# Fitting a nanobody to a rhodanese-like protein

How can a binder cover greasy side chains while also satisfying the charges beside them? That is the problem at this site on a rhodanese-like protein from Haliscomenobacter, where leucines and aromatic rings lie among arginines and acidic residues. All structures and outcomes here are model predictions, and experiments might disagree.

Target sequence: MNLDACEINRWELLRRQLNNLDQQHFQKLQHELPDAVVLDVRTLAEFEAEHLPAAIHMDYFGADLIEKMDALDKSKTYLVYCRSGRRSVRVCVLMRNSGFEKIYNLDGGMKMWV

Starting nanobody: QVKLEESGGGSVQTGGSLRLTCAASGRILKYYPVGWFRQAPGKEREFVSGIDGIFGSTGYADSVKGRFTISRDNAKNTVDLQMNSLKPEDTAIYYCAAGSNIDSNWSVEYFGYWGQGTQVTVSS

A model of the two together, with the target as the first chain:
């Protein structure tokens, strides 16, 4: 049960501080930066059903999420997505707070992908 | 190996104040939601207050808004609940709980780790 609207306002405030890309710009950056890492933060079931090419899976709900994040090379560029953008925004904020510098969020998630 | 311990409970008169502290080991509270819950005799455990790990945003049950304040100390790995203007209806065992994952939801089932509880008694 969500308690009030303060969490929604905080989510939007923090989302606005991220590098948010639509599909076109997300794809362009992936093409321009062949060493960029695409992170799929959806569930395993979502990932196995379909996912972006070469995506690495890091389940937002996973018990090992922090361990997986800590194992990542912080010098690389990360292109992060989930279904709707809700989970990926939180992962991007977590990564920024953990010393990652080059992080891009797929705004609106895979739901908007054509 | 996750351990949560509550402290700071006790007895006070109506209008008094208490400060509860939840100290954790085996879990870094800055990543996970932390909630305070309470249970009065014969009643179900109810949400009191919570703090989200990643965003740091706070939530309060309507019955305690304006009287209770939740805060976190990342260096000590503790979460506090400052309880002011206490009323007899605040009498309960207070439990600290930490989320099973980083997602915030204040329903009891989303918290995988619980303390043993600390008694708070507010007399007339």
């Amino acid at each position: 049960m969500n308690l009030d609207a303060c969490e929604i306002n905080r989510w939007e405030l923090l989302r606005r501080q991220l590098n948010n890309l639509d599909q076109q710009h997300f794809q362009k950056l992936q093409h321009e930066l062949p060493d960029a890492v695409v992170l799929d933060v959806r569930t395993l079931a979502e990932f196995e059903a379909e996912h972006l090419p070469a995506a690495i899976h890091m389940d937002y709900f996973g018990a090992d999420l922090i361990e997986k994040m800590d194992a990542l090379d912080k010098s690389k560029t990360y292109l992060v997505y989930c279904r709707s953008g809700r989970r990926s925004v939180r992962v991007c904020v977590l990564m920024r707070n953990s010393g990652f510098e080059k992080i891009y969020n797929l705004d609106g998630g895979m739901k908007m992908w054509v | 190996q996750v351990k949560l311990e509550e402290s700071g409970g006790g007895s006070v008169q109506t209008g008094g104040s208490l400060r509860l502290t939840c100290a954790a080991s085996g879990r870094i509270l800055k990543y996970y939601p932390v909630g305070w819950f309470r249970q009065a005799p014969g009643k179900e455990r109810e949400f009191v207050s919570g703090i989200d790990g990643i965003f740091g945003s706070t939530g309060y049950a309507d019955s305690v808004k304006g009287r209770f304040t939740i805060s976190r100390d990342n260096a000590k790995n503790t979460v506090d609940l400052q309880m002011n203007s206490l009323k007899p209806e605040d009498t309960a065992i207070y439990y600290c709980a930490a989320g099973s994952n980083i997602d915030s939801n204040w329903s009891v089932e989303y918290f995988g780790y619980w303390g043993q509880g600390t008694q708070v008694t507010v007399s007339s």

Numbering is sequential along each chain, without an antibody scheme. The nanobody binds through three loops. In CDR1, Tyr31 rests on target Ile66 and Leu94. In CDR2, Asp52 pairs with target Arg90, while Ile54 and Phe55 lie against helices. CDR3 meets target Tyr60, Phe61 and Arg86.

Every mutation is in the nanobody, and each variant is made from and compared with the incumbent, the best design so far.

## Ile54 to Val

Does Ile54 to Val make the association less stable? No, it is predicted to become more stable. Valine keeps isoleucine's packing on target Arg90, Val93 and Leu94, and its backbone gains a hydrogen bond to target Asn97. The shorter side chain may let CDR2 settle closer. This variant becomes the incumbent.

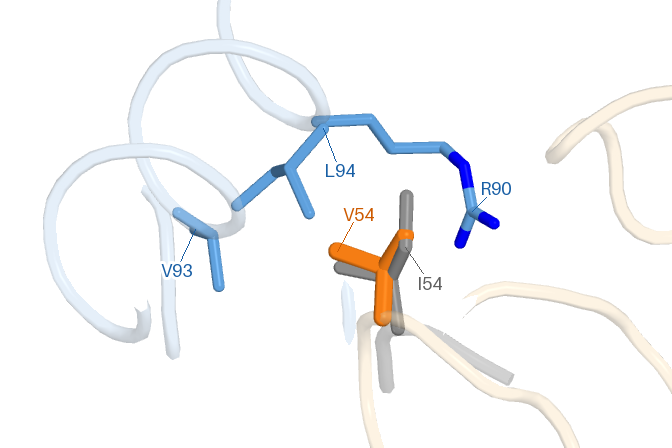
Ile54 to Val beside target Arg90, Val93 and Leu94, with the old side chain gray, the new one orange and target residues blue. In every panel, a dashed line is a polar contact in that particular model; the text follows the consensus of the predictions, so the two can differ.

## Asp52 to Arg

What binding outcome is expected from Asp52 to Arg? Binding is likely to be greatly impaired. Aspartate forms a salt bridge with target Arg90, whereas the variant has no reliable pose. Charge reversal plausibly turns attraction into repulsion.

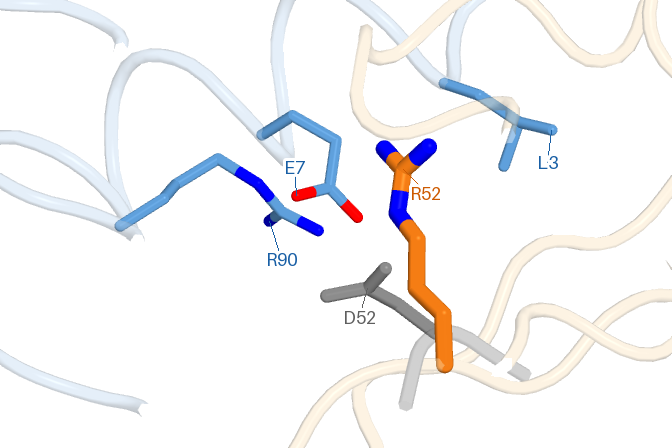
Asp52 to Arg, overlaid on the earlier pose, with target Leu3, Glu7 and Arg90.

## Asn101 to Asp

Does Asn101 to Asp give the target a stronger partner? No, a far weaker one is predicted. Asparagine in CDR3 lies against target Phe61, and with aspartate the binder cannot be placed confidently. Since their shapes are similar, the likely cost is burying a charge against an aromatic ring.

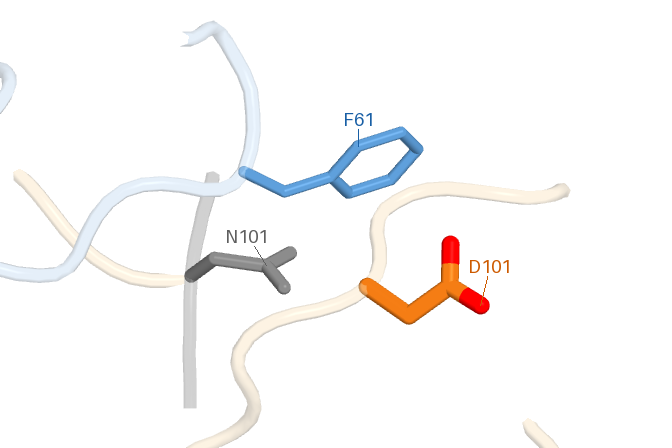
Asn101 to Asp, overlaid on the earlier pose, with target Phe61.

## Ser57 to Ala

Which binds more tightly, the Ser57 to Ala variant or the incumbent? The incumbent, by a wide predicted margin. The pose shifts, but neither side chain at this CDR2 position touches the target consistently, so contacts do not explain the loss.

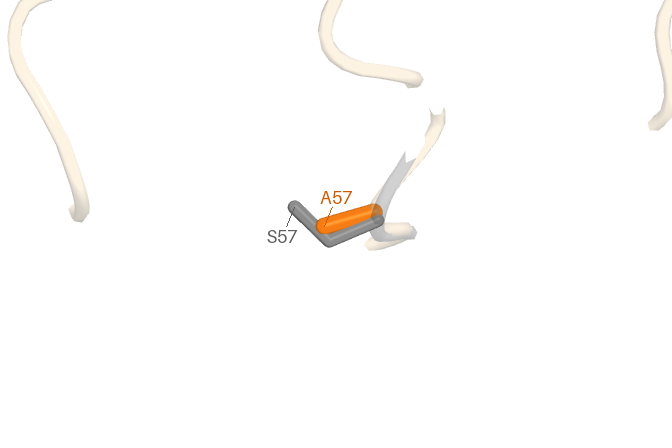
Ser57 to Ala, with the old binder overlaid on the new pose and no target residue near enough to draw.

## Tyr31 to Phe and Asp52 to Asn

Is the variant with Tyr31 to Phe and Asp52 to Asn a stronger binder? No, it is modelled as much weaker. No dependable pose remains. Phenylalanine keeps the ring that meets target Ile66 and Leu94, but asparagine lacks the charge for target Arg90. That makes position 52 the likelier cause, though it is not isolated.

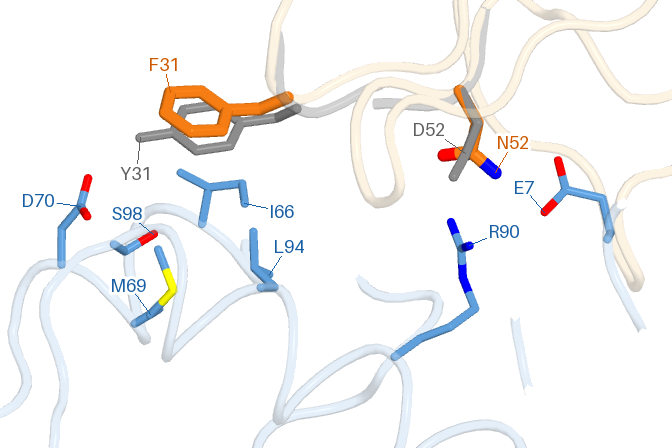
Tyr31 to Phe and Asp52 to Asn, overlaid on the earlier pose, near target Ile66, Arg90 and Leu94.

## Asn101 to Thr and Asp103 to Glu

Do Asn101 to Thr and Asp103 to Glu destabilize the association? No, computed stability rises. Threonine still packs on target Phe61. Glutamate keeps aspartate's hydrogen bond to target Tyr60 and its packing on Tyr60 and Phe61, and makes a salt bridge to target Arg86 that Asp103 had lacked since the Val54 change. That bridge may help, but credit belongs to the pair, and both are carried forward.

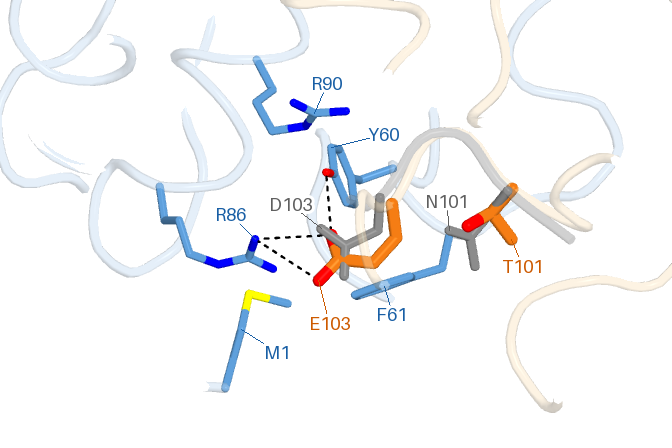
Asn101 to Thr and Asp103 to Glu, with target Tyr60, Phe61 and Arg86.

## Ile102 to Met and Glu103 to Tyr

How should Ile102 to Met with Glu103 to Tyr affect binding? A severe loss is expected. Ile102 packs on target Tyr60 and Leu65, with a backbone hydrogen bond to target Arg90, while Glu103 pairs with target Arg86. The variant's placement is uncertain, perhaps because it changes both a hydrophobic fit and a charge.

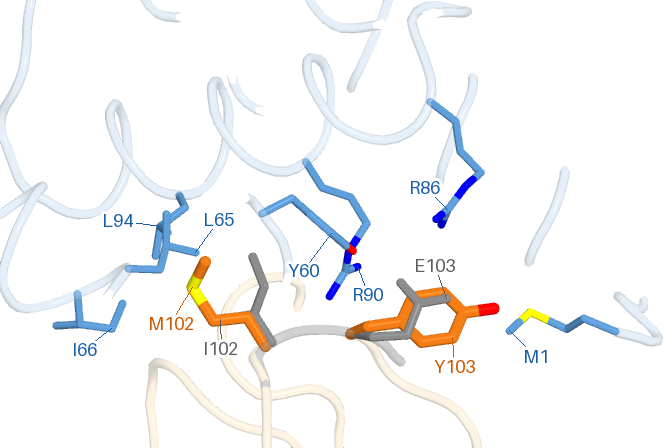
Ile102 to Met and Glu103 to Tyr, overlaid on the earlier pose, near target Tyr60, Leu65 and Arg86.

## Ser104 to Leu

Does Ser104 to Leu offer the target a stronger partner? No, an equivalent one is predicted. Serine in CDR3 grazes target Met1, Glu7 and Arg90, whereas leucine packs on target Leu3. Binder Arg27 gains a salt bridge to target Asp70, but binder Phe55 loses its packing on target Arg10. These changes may cancel, and the incumbent stays.

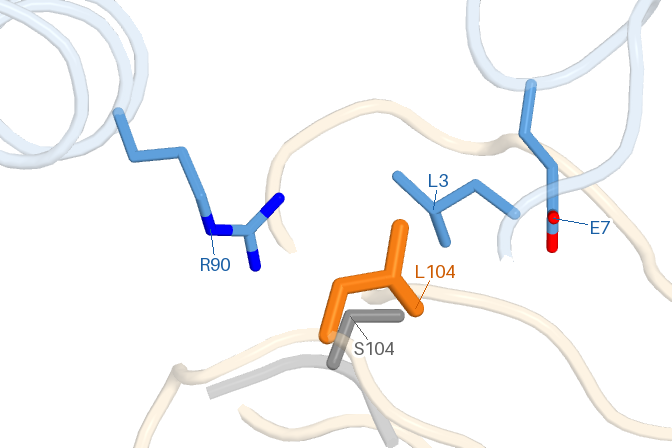
Ser104 to Leu, with target Leu3, Glu7 and Arg90.

## Tyr31 to His, Val54 to Leu, Ser57 to Asn and Asn105 to Tyr

Which binds more tightly, the incumbent or a variant with Tyr31 to His, Val54 to Leu, Ser57 to Asn and Asn105 to Tyr? The incumbent is predicted to, by far. The variant yields no trustworthy pose. Histidine is more polar for target Ile66, Met69 and Leu94, and leucine may crowd valine's place by target Val93. The other two mutations alter peripheral contacts with target Glu7 and Met1, and blame cannot be divided.

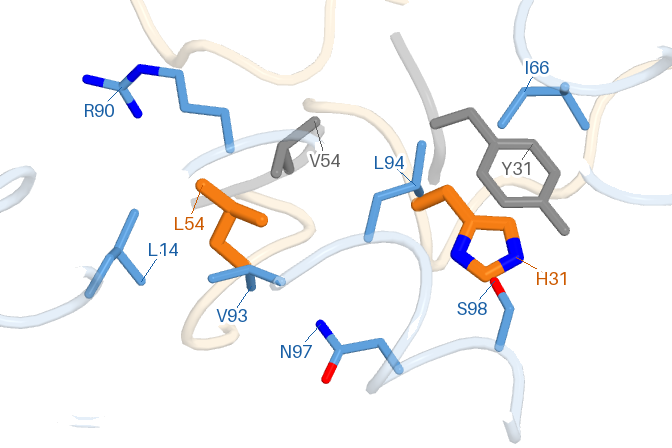
Tyr31 to His and Val54 to Leu, near target Ile66, Val93, Leu94 and Asn97.

## Phe55 to Gln

Is the Phe55 to Gln variant a stronger binder? No, it is computed to be weaker. Phenylalanine touches target Arg10, Trp11, Leu14, Arg90 and Val93, and its backbone hydrogen-bonds to Arg10. Glutamine keeps only Leu14. Binder Ser57 now meets target Arg10, but Tyr31 loses target Met69 and Val54 loses target Leu94. This neutral amide seems to give up packing with little in return.

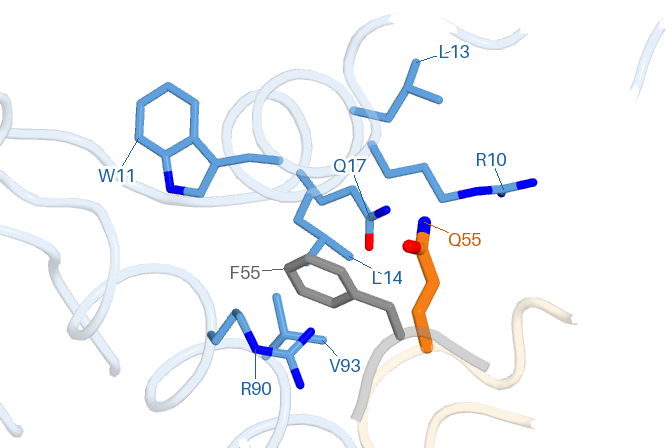
Phe55 to Gln, with target Arg10, Trp11, Leu14, Arg90 and Val93.

## Tyr31 to Asn, Tyr32 to Pro, Val54 to Thr and Phe55 to Val

Do Tyr31 to Asn, Tyr32 to Pro, Val54 to Thr and Phe55 to Val make the association less stable? Yes, much less stable in the prediction. Both tyrosines normally touch target Ile66, while Val54 and Phe55 cover target Val93. Stripping hydrophobic surface from two loops at once may explain why no convincing pose emerges.

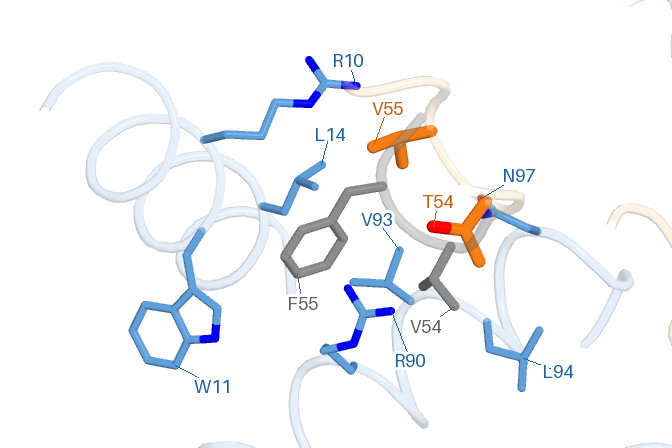
Val54 to Thr and Phe55 to Val, overlaid on the earlier pose, near target Leu14, Val93 and Leu94.

## Tyr31 to Leu and Asn105 to Trp

What is expected of Tyr31 to Leu with Asn105 to Trp? Binding is likely to suffer badly. Leucine replaces a broad ring against target Ile66, Met69 and Leu94, and tryptophan adds bulk beside target Met1. Either could upset the fit, and the pose is too uncertain to say which.

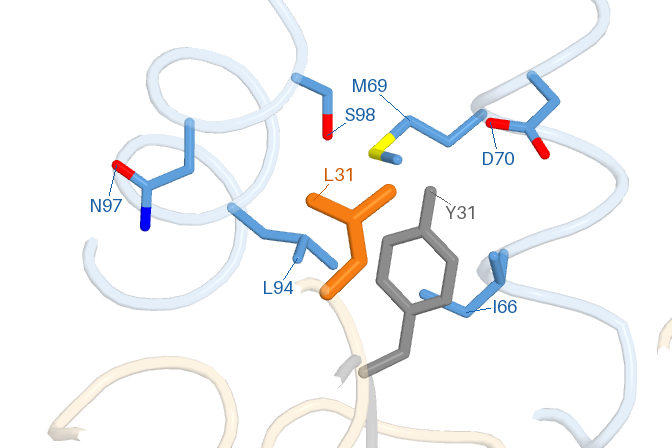
Tyr31 to Leu, with target Ile66, Met69 and Leu94.

## Asp52 to Trp, Phe55 to Met, Thr101 to Leu and Ile102 to Val

Do Asp52 to Trp, Phe55 to Met, Thr101 to Leu and Ile102 to Val make a stronger partner? No, a far weaker one is expected. The variant, which has no credible pose, reshapes side chains that meet target Trp11, Phe61 and Leu65. It also removes the acid facing target Arg90, as two earlier, much poorer variants do, though that remains only a suspect.

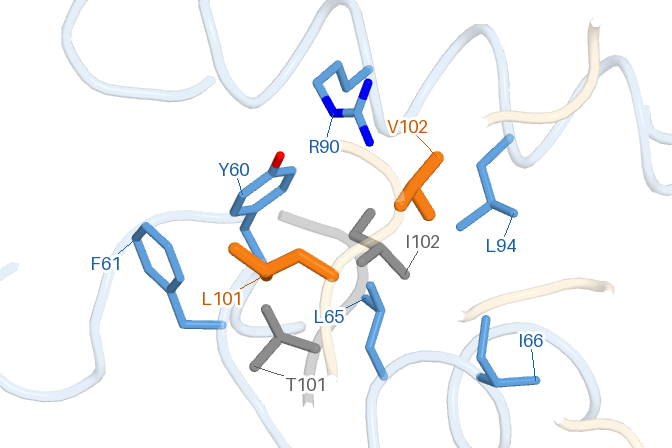
Thr101 to Leu and Ile102 to Val, overlaid on the earlier pose, near target Tyr60, Phe61 and Leu65.

## Lys30 to Arg, Phe55 to Asp, Ser104 to Leu and Gly112 to Ala

Which binds more tightly, the incumbent or a variant with Lys30 to Arg, Phe55 to Asp, Ser104 to Leu and Gly112 to Ala? The variant does, by prediction. Positions 30 and 112 make no lasting target contact before or after, and Leu104 only brushes target Glu7 and Arg90. Asp55 keeps just Leu14 of phenylalanine's target contacts, while binder Ile102 gains packing on target Leu94.

Unlike glutamine, aspartate might benefit from nearby target arginines, but no salt bridge appears there, and the contacts explain the gain poorly. All four mutations enter the incumbent, with none individually credited.

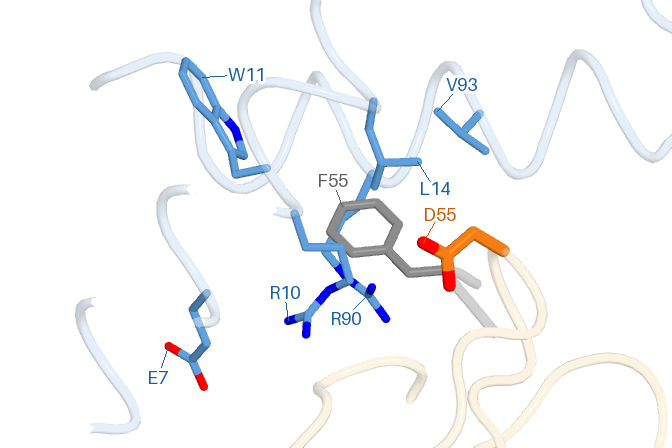
Phe55 to Asp, with target Arg10, Trp11, Leu14 and Arg90.

## Arg27 to Leu, Tyr31 to Glu, Ser57 to Ala and Glu103 to Asn

Is a variant with Arg27 to Leu, Tyr31 to Glu, Ser57 to Ala and Glu103 to Asn a stronger binder? No, it is modelled as far weaker. Its pose is unresolved. It removes the charges that pair with target Asp70 and Arg86, puts an acid where tyrosine covers target Ile66 and Leu94, and repeats the costly Ala57. Any of these could contribute.

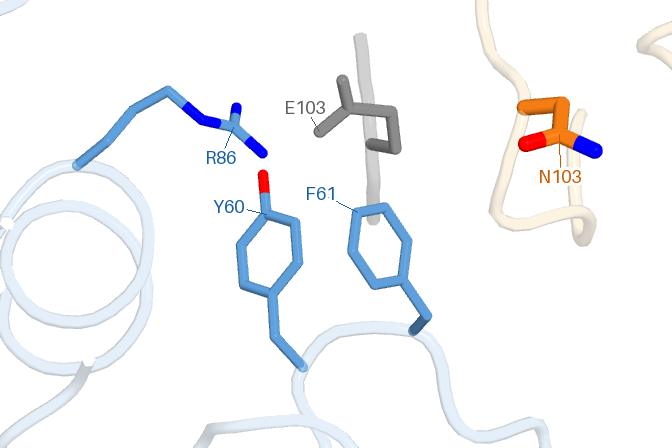
Glu103 to Asn, overlaid on the earlier pose, with target Tyr60, Phe61 and Arg86.

## Glu103 to Asp and Leu104 to Ser

Do Glu103 to Asp and Leu104 to Ser destabilize the association? Yes, predicted stability falls sharply. The pose shifts, yet aspartate keeps glutamate's contacts with target Tyr60, Phe61 and Arg86, salt bridge included. Position 104 remains marginal, near target Arg90. The contacts leave the loss unexplained, although the shorter acid might require a less favorable placement.

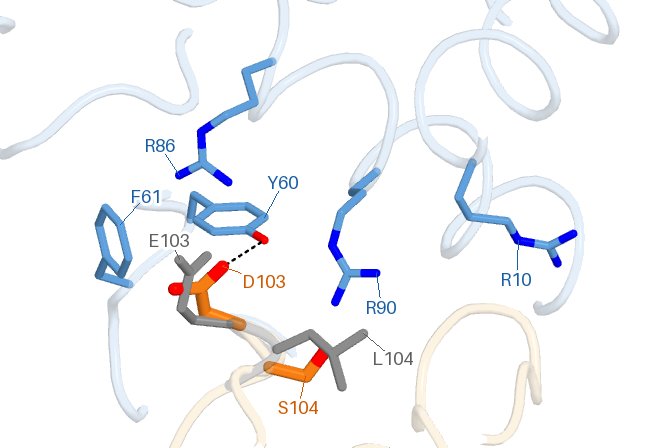
Glu103 to Asp and Leu104 to Ser, near target Tyr60, Phe61, Arg86 and Arg90.

## Tyr31 to Phe, Tyr32 to Phe, Ser100 to Arg and Glu103 to Ala

What should follow from Tyr31 to Phe, Tyr32 to Phe, Ser100 to Arg and Glu103 to Ala? Binding is likely impaired. Both phenylalanines preserve the tyrosines' packing, and arginine rests on target Ala63, which serine only skims. Ala103 still touches target Phe61 but loses target Tyr60 and the salt bridge to Arg86. That is the most visible cost, though not an isolated one, and the incumbent stays.

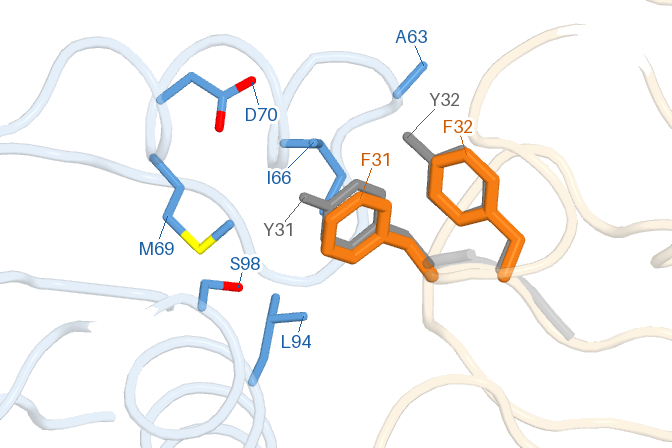
Tyr31 to Phe and Tyr32 to Phe, near target Ala63, Ile66 and Leu94.

## What this target wants from a binder

The best design carries Lys30 to Arg, Ile54 to Val, Phe55 to Asp, Asn101 to Thr, Asp103 to Glu, Ser104 to Leu and Gly112 to Ala. It is predicted to bind far better than the starting nanobody, with a confidently modelled interface.

Final sequence: QVKLEESGGGSVQTGGSLRLTCAASGRILRYYPVGWFRQAPGKEREFVSGIDGVDGSTGYADSVKGRFTISRDNAKNTVDLQMNSLKPEDTAIYYCAAGSTIELNWSVEYFAYWGQGTQVTVSS

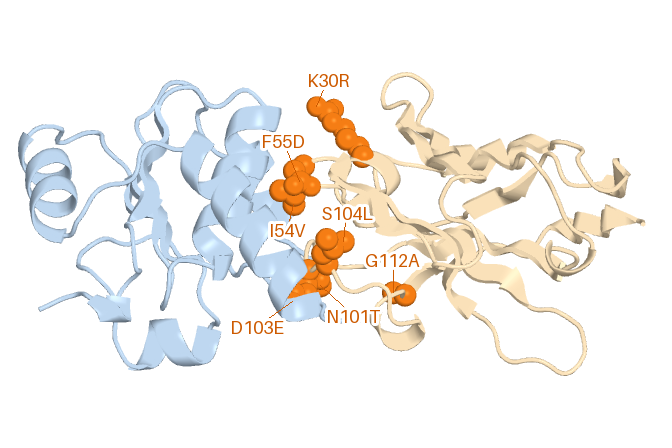
The whole final complex, with the target pale blue, the binder pale orange and side chains that differ from the start as orange spheres.

The predictions favor a hydrophobic center: aromatic rings at binder positions 31 and 32 against target Ile66, compact Val54 against target Val93 and Leu94, and Ile102 against target Tyr60, Leu65 and Leu94. Around it they favor matched charges, with Asp52 facing target Arg90, Glu103 facing target Arg86, and Arg27 facing target Asp70. Position 101 suits a small, neutral residue against target Phe61. Position 55 accepts phenylalanine or, alongside other mutations, aspartate.

The clearest things to avoid are arginine at 52, aspartate at 101, glutamine at 55 and alanine at 57, each predicted to weaken binding on its own. Replacing the acid at 103 with a neutral residue or the ring at 31 with another kind of side chain also looks unfavorable, although that evidence comes only from combined mutations.